Editing a minibinder against a Bacteroidota sigma-70 factor

The target is an RNA polymerase sigma-70 factor from Bacteroidota.

Target sequence: MAAEPHKNDHLKYDEEFKKIFLENYNPLCNYARGFLNDSEAAEDVVQNLFIQLWERNALISVQNKEHYLLRSTKLKCIDYLRHRSSKREIILPEFPEKVIESKSEISEEDIEPMLLYFASKLPPKTCEVFLLSRQSKLTYAEIANELGISVKTVENQMGRALKQMRQLLKAHHFISLIPFL

Starting binder sequence: MNEEALARFLLSLAERILEKKLSKSKGRKEVSRLYIRFLEVMQEAKKRGISEEEEKFFRRIGKKFKKLLSSF

Structure prediction before any mutation:
Amino acid sequence: MAAEPHKNDHLKYDEEFKKIFLENYNPLCNYARGFLNDSEAAEDVVQNLFIQLWERNALISVQNKEHYLLRSTKLKCIDYLRHRSSKREIILPEFPEKVIESKSEISEEDIEPMLLYFASKLPPKTCEVFLLSRQSKLTYAEIANELGISVKTVENQMGRALKQMRQLLKAHHFISLIPFL
Amino acid sequence: MNEEALARFLLSLAERILEKKLSKSKGRKEVSRLYIRFLEVMQEAKKRGISEEEEKFFRRIGKKFKKLLSSF
Repeated sequence: MAAEPHKNDHLKYDEEFKKIFLENYNPLCNYARGFLNDSEAAEDVVQNLFIQLWERNALISVQNKEHYLLRSTKLKCIDYLRHRSSKREIILPEFPEKVIESKSEISEEDIEPMLLYFASKLPPKTCEVFLLSRQSKLTYAEIANELGISVKTVENQMGRALKQMRQLLKAHHFISLIPFL
Repeated sequence: MNEEALARFLLSLAERILEKKLSKSKGRKEVSRLYIRFLEVMQEAKKRGISEEEEKFFRRIGKKFKKLLSSF
């Protein structure tokens, strides 16, 4: 029988960590892109965040991982904007169990990043149309031309996107963001 | 795809862990042991087929090992 790696305690954590990474990477990149307006920088921020989270075992005791990831990503984005060429790492919060109180108050600067975060949970084609309209600010005609589809198809995809976004915002208790769609 | 991003993350993490271990290593014997393990991992990965990013990772780390080992 093959011997397990020396760090058996990490096998269970590593599998859960990979699951969290796969489930949250794209949503967090879209969230970061809402602050940075730069897809490459957003990916770098999220990649470095996950490296820090792993090194510090930061997700082991977190009850609300979604909130922790969103807050940590925002802090990383703020640090990135302050020090664009800096390799300096942002200081992650201490274990979230000690910082349980969540100020989920949405400030104006969070509105667009939060909408982009939830947009990443849409089906891929629907998400693509929504992001081209919202983030790239293309008109429906421009989106139709970019994707090689009819304007009618773009309209249909946007209708689906807005309906599903309303459902997501309600389910995650962000109904106050619906008017900003 | 998210799997490509995960692969990049895992390679970056491995590199940071290895660099931390190498910075703490005090002798040729310890570094050689790590190098042998690195070669075993690389060989196993090559049997399965490696991506261009994996190949670059192995080449970069291999050069770091060879440089450190020759400095003893």

All structures here are computed, and every effect on binding is a prediction that no experiment has checked.

1. What does valine in place of Ile17, in the binder's first helix, do? It is expected to make little difference. The edit trims one carbon from a branched, greasy side chain. Neither version can be placed on the target with confidence, so there are no reliable contacts to compare, and the starting design remains the parent sequence.

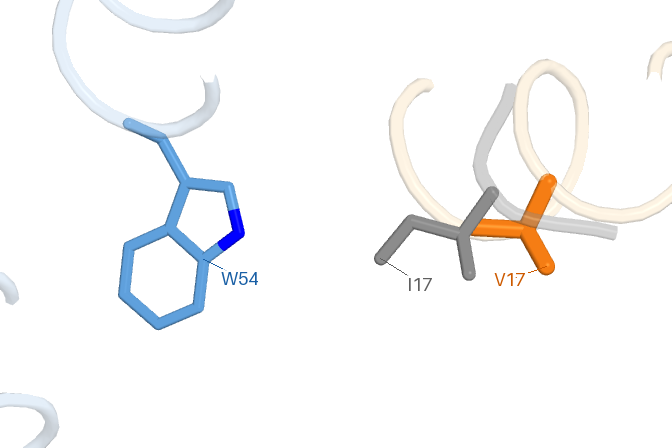
Valine in place of binder Ile17 beside target Trp54, with the old side chain gray, the new one orange and the target residue blue. Only one of the repeated predictions is pictured each time, with dashes for its possible hydrogen bonds; the description keeps to bonds found in a majority of the models.

2. How does glutamate in place of the binder's Leu13, one turn earlier in that helix, fare? This candidate is expected to hurt binding. A hydrocarbon side chain becomes a negatively charged one, which could be costly if the position needs to be buried. That is only an inference, since the binder's placement is uncertain before and after.

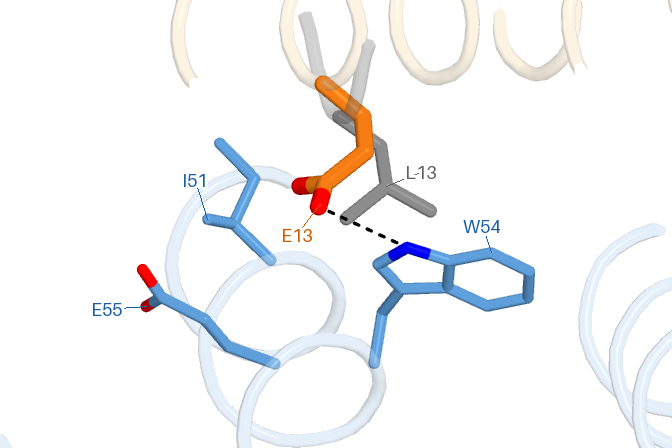
Glutamate in place of binder Leu13, with target Ile51, Trp54 and Glu55.

3. What about valine in place of Leu10, glutamine in place of Leu13 and phenylalanine in place of Arg16? Together they are expected to hurt. The binder's first helix trades one leucine for a smaller residue, another for a polar one, and a positive charge for an aromatic ring. No dependable binding arrangement emerges, and the loss cannot be assigned to any one edit.

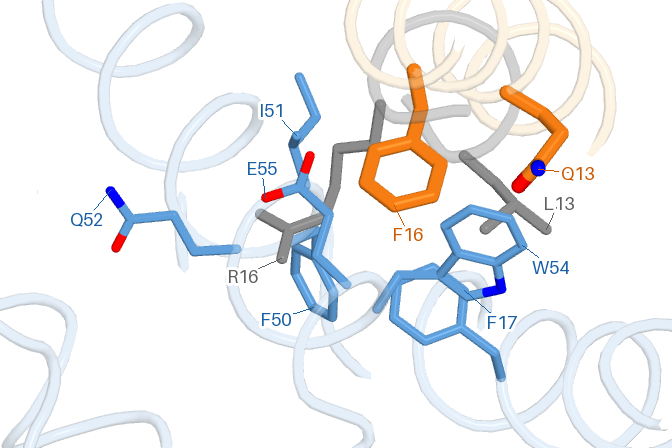
Phenylalanine in place of binder Arg16 and glutamine in place of Leu13, with the old binder overlaid on the new pose near target Phe17, Phe50, Ile51 and Trp54.

4. Suppose the binder's first helix takes tyrosine in place of Phe9 and glutamate in place of Leu10: what follows? The pair is expected to hurt. Both edits add polarity, one through a hydroxyl on the ring and the other through a charge. They may weaken a greasy patch, but the modeled complexes are too uncertain to show it.

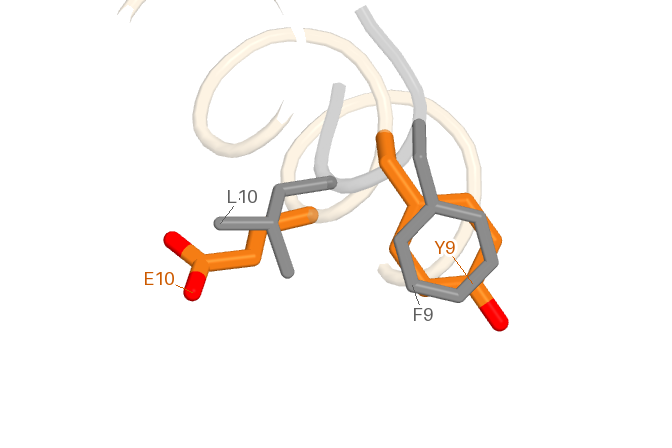
Tyrosine in place of binder Phe9 and glutamate in place of Leu10, with the old binder overlaid on the new pose and no target residue close enough to draw.

5. Does anything change with methionine in place of Asn2 and tyrosine in place of Ile17? Binding is expected to stay about the same. The binder's opening loop becomes greasier and its first helix gains a large ring, still without a clear position on the target. Position 17 seems tolerant of both smaller and larger side chains. Neither edit is carried forward.

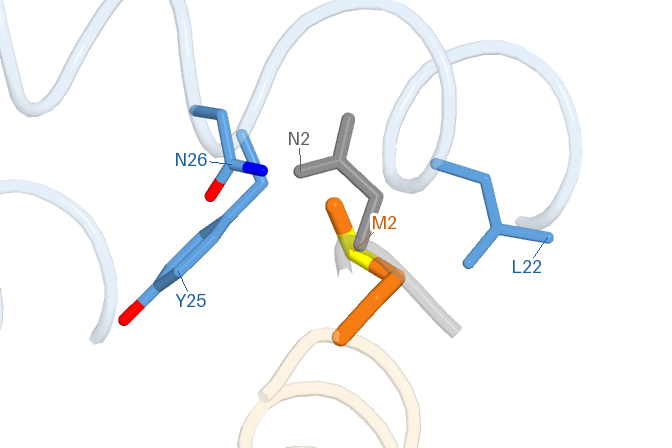
Methionine in place of binder Asn2, with target Leu22, Tyr25 and Asn26.

6. What happens with phenylalanine in place of the binder's Leu13? The edit is expected to hurt. This first-helix position stays hydrophobic but becomes bulkier and flatter. There are no trustworthy contacts to explain the loss, though alongside the glutamate result it suggests that shape matters here as well as greasiness.

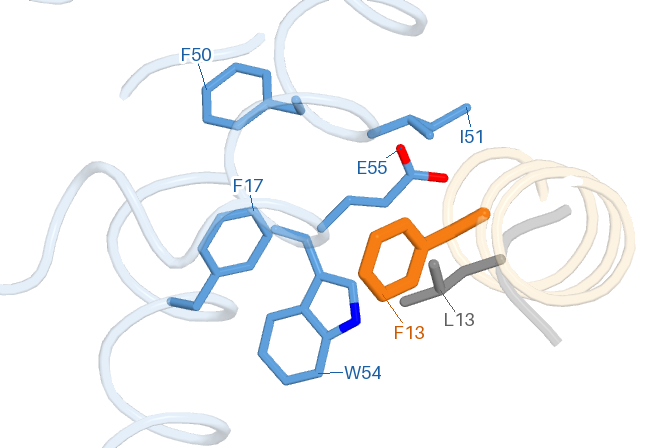
Phenylalanine in place of binder Leu13, with target Phe17, Phe50, Ile51, Trp54 and Glu55.

7. How does the binder respond to aspartate in place of Asn2, methionine in place of Leu13 and leucine in place of Arg16? The combination is expected to hurt. The loop gains a negative charge, while the first helix loses a positive one and takes a more flexible side chain at position 13. Where the binder sits remains unresolved, as does the share of each edit.

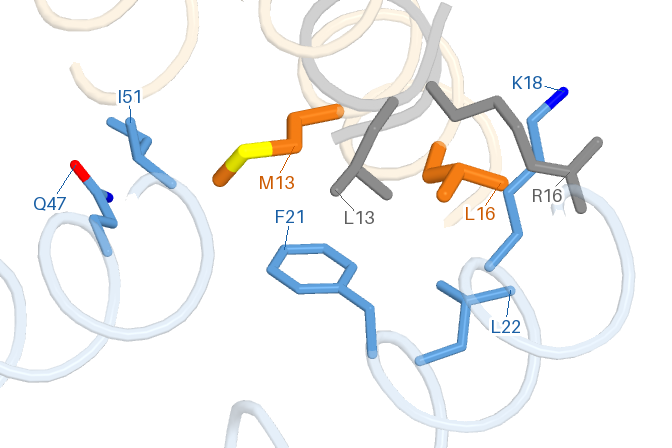
Leucine in place of binder Arg16 and methionine in place of Leu13, with the old binder overlaid on the new pose near target Lys18, Phe21, Leu22, Gln47 and Ile51.

8. What is the effect of serine in place of Phe9 in the binder's first helix? It is expected to hurt. Serine offers little hydrophobic surface and is less inclined to form a helix than phenylalanine. Either difference could matter, but neither design settles convincingly onto the target.

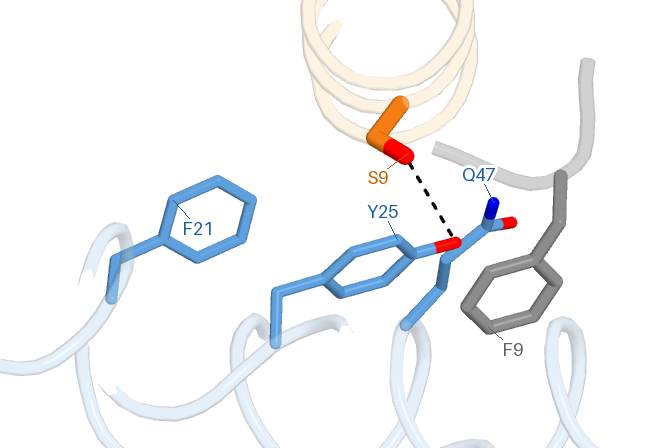
Serine in place of binder Phe9, with the old binder overlaid on the new pose near target Phe21, Tyr25 and Gln47.

9. And glutamate in place of Ala5 with valine in place of Leu13? This candidate is expected to hurt as well. The binder's first helix gains a charge and a residue that branches close to the backbone, which helices tend to disfavor. Without a reliable complex, the cause stays open.

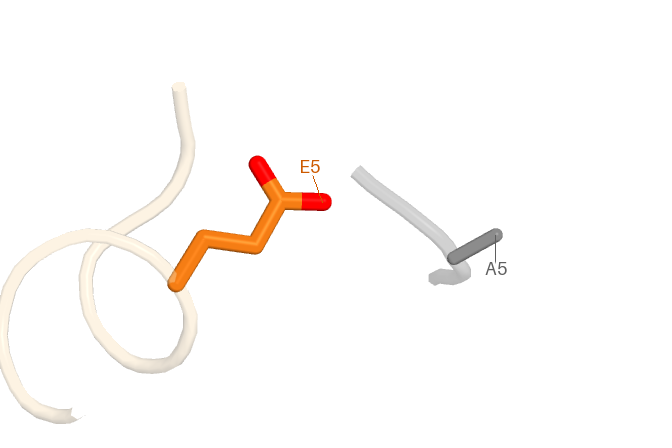
Glutamate in place of binder Ala5, with the old binder overlaid on the new pose and no target residue near enough to show.

10. What does valine in place of the binder's Ala5 do by itself? The edit is expected to hurt. Valine is bulkier than alanine and less comfortable in a helix, a possible cost that the uncertain structures cannot confirm. The parent sequence is still the starting design.

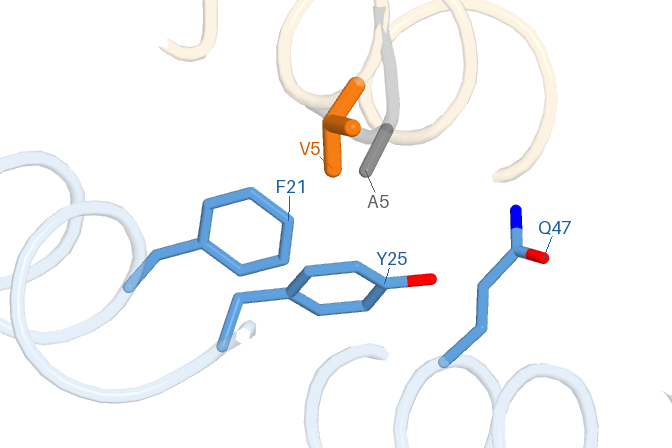
Valine in place of binder Ala5, with target Phe21, Tyr25 and Gln47.

11. What comes of tryptophan in place of Phe9 together with serine in place of Arg16? The pair is expected to help, and the binder now has a well-defined place on the target. From its first helix, Trp9 nestles against target Phe17, Phe21, Gln47, Phe50, Ile51 and Trp54, while Ser16 forms a hydrogen bond with target Glu55. A broad ring plausibly suits this largely aromatic patch, and a hydroxyl suits the neighboring acid. The edits arrive together, so neither gets sole credit. Both enter the parent sequence.

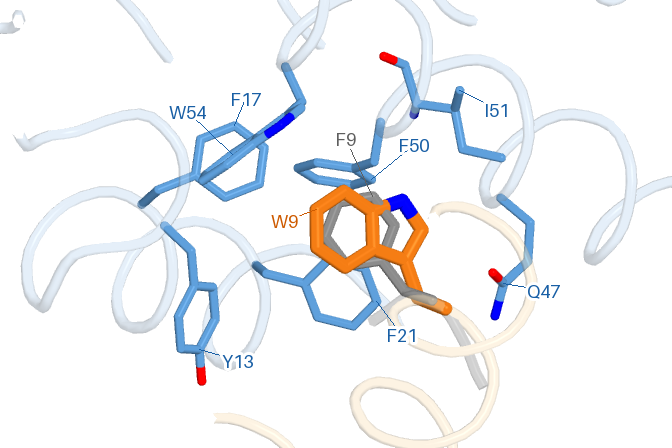
Tryptophan in place of binder Phe9, among target Tyr13, Phe17, Phe21, Gln47, Phe50, Ile51 and Trp54.

12. How do aspartate in place of Ala5, glutamine in place of Leu10 and asparagine in place of Ser16 affect the binder? These first-helix edits are expected to hurt badly. In the parent sequence, Ala5 rests against target Phe21 and Tyr25 and makes a backbone hydrogen bond to target Gln47, while Ser16 bonds to target Glu55. After the edits, the binder can no longer be placed reliably. Its Leu10 has no consistent contact with the target, so any harm from glutamine might come through the binder's own fold. The three effects cannot be separated, and the candidate is dropped.

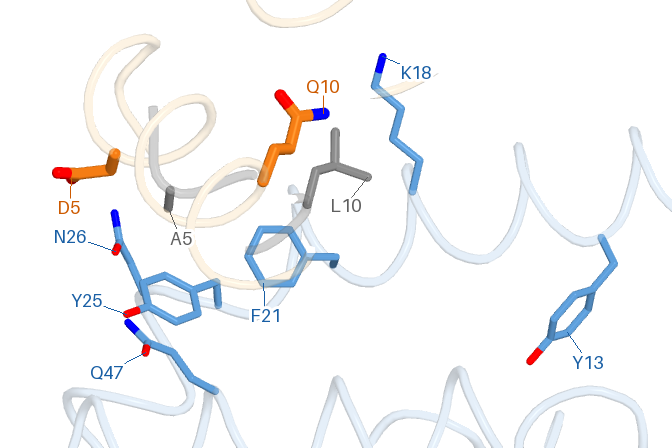
Aspartate in place of binder Ala5 and glutamine in place of Leu10, with target Tyr13, Lys18, Phe21, Tyr25, Asn26 and Gln47.

13. What about isoleucine in place of Arg37, in the binder's second helix? This single edit is expected to help. Arginine makes no lasting contact with the target, whereas isoleucine lies against target Asp14 and Trp54. The binder also shifts, bringing its Arg33 against those same residues and its Leu34 against Trp54. In exchange, binder Ala5 loses its backbone hydrogen bond to target Gln47, and binder Arg8 loses its salt bridge to target Glu43. A compact hydrophobic side chain seems to let the second helix close around the target's tryptophan. Ile37 joins the parent sequence.

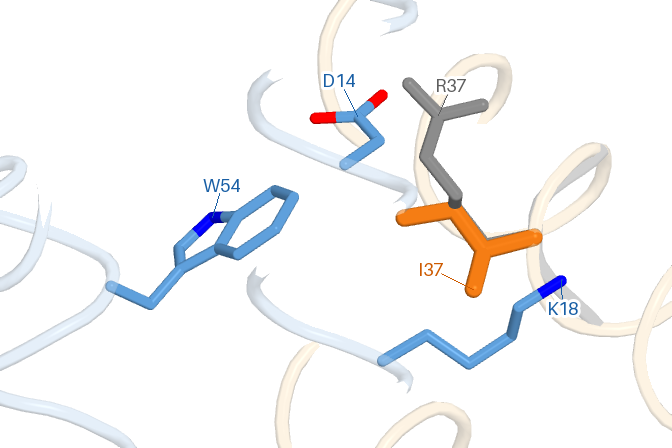
Isoleucine in place of binder Arg37, with the old binder overlaid on the new pose near target Asp14, Lys18 and Trp54.

14. How does phenylalanine in place of Leu6, in the binder's first helix, turn out? It is expected to hurt a great deal. Leucine fits against target Lys18, Phe21 and Leu22, and phenylalanine keeps Lys18 and Phe21 but loses Leu22. The binder moves: its Glu3 gains a salt bridge to target Lys18, but its Arg33 gives up both a salt bridge to target Asp14 and its packing against Asp14 and Trp54. The rigid ring probably fits poorly enough to disturb the second helix's hold. Leu6 stays.

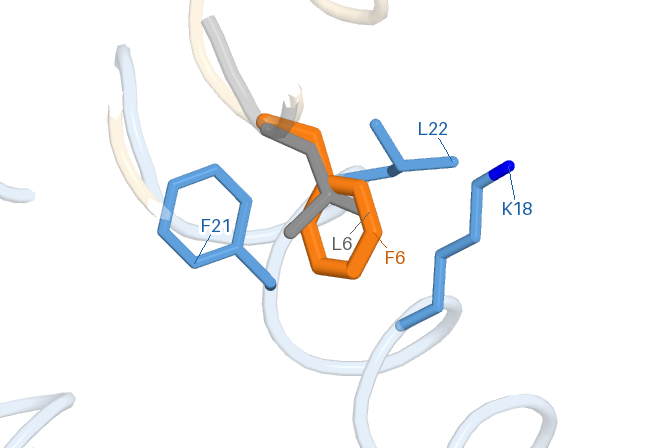
Phenylalanine in place of binder Leu6, with target Lys18, Phe21 and Leu22.

15. What results from aspartate in place of Ala5, phenylalanine in place of Trp9 and arginine in place of Ser16, all in the binder's first helix? The set is expected to help. Asp5 leans on target Tyr25, as alanine does. Phe9 keeps the packing against target Phe17, Phe21, Gln47, Phe50 and Ile51, but lacks tryptophan's contact with Trp54 and its hydrogen bond to the Gln47 backbone. Ser16 has no steady partner in the current parent sequence, whereas Arg16 lies along target Ile51 and forms a salt bridge with target Glu55.

Elsewhere, binder Arg33 gains a hydrogen bond to target Asn57 while losing its packing on Asp14, binder Ile37 reaches target Lys18, and binder Glu44 no longer sits near the like charge of target Glu15. Arginine's reach and charge offer a plausible explanation for the gain, but no candidate isolates that edit. All three are kept.

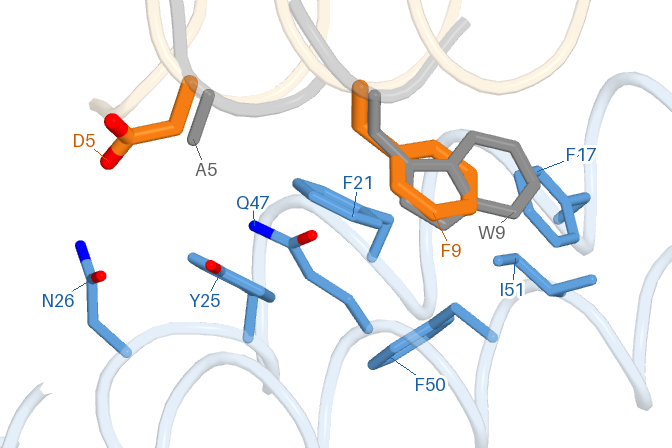
Phenylalanine in place of binder Trp9 and aspartate in place of Ala5, with target Phe17, Phe21, Tyr25, Asn26, Gln47, Phe50 and Ile51.

That candidate is the best design overall: MNEEDLARFLLSLAERILEKKLSKSKGRKEVSRLYIIFLEVMQEAKKRGISEEEEKFFRRIGKKFKKLLSSF

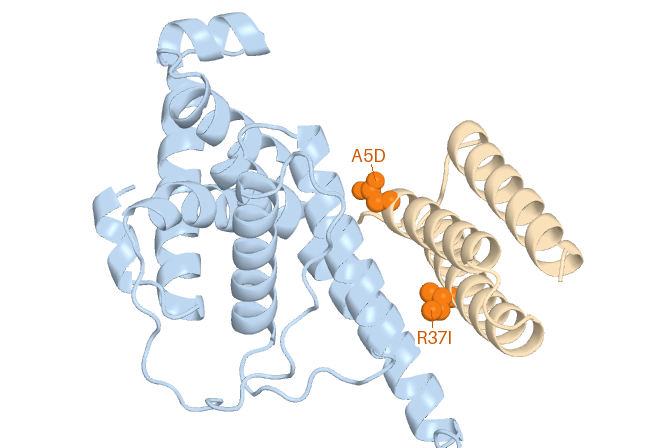
The whole final complex, with the target pale blue, the binder pale orange and the side chains that differ from the start as orange spheres.

This design is predicted to bind far better than the start, through a confidently modeled interface. Yet because positions 9 and 16 return to their original residues, it differs only by aspartate in place of Ala5 and isoleucine in place of Arg37. Of these, only Ile37 is tested alone. Asp5 appears in both a large loss and a gain, so its own contribution is unknown.

What the predictions favor against this target is a well-fitted hydrophobic center supplied by two helices. On the binder's first helix, that means an aromatic side chain at position 9, phenylalanine or tryptophan, for the patch around target Phe17, Phe21 and Phe50. Leucines flank it, Leu6 facing target Lys18, Phe21 and Leu22, and Leu13 facing target Ile51 and Trp54. On the second helix, a compact hydrophobic residue at position 37 joins Leu34 in covering target Trp54, while Val41 rests on target Lys18.

Around that center, the favored design matches charges and hydrogen bonds. Binder Arg16 and Lys20 pair with target Glu55, and binder Glu40 and Glu44 with target Lys18. Binder Arg33 pairs with target Asp14 and bonds to His10 and Asn57, and binder Asn2 bonds to target Asn26.

The predictions argue most clearly against phenylalanine at binder position 6, and also against serine at 9, valine at 5, and glutamate or phenylalanine at 13. Every candidate that replaces Leu13 or Leu10 is expected to hurt, although Leu10 only ever changes alongside other residues, so the cautious choice is to keep both.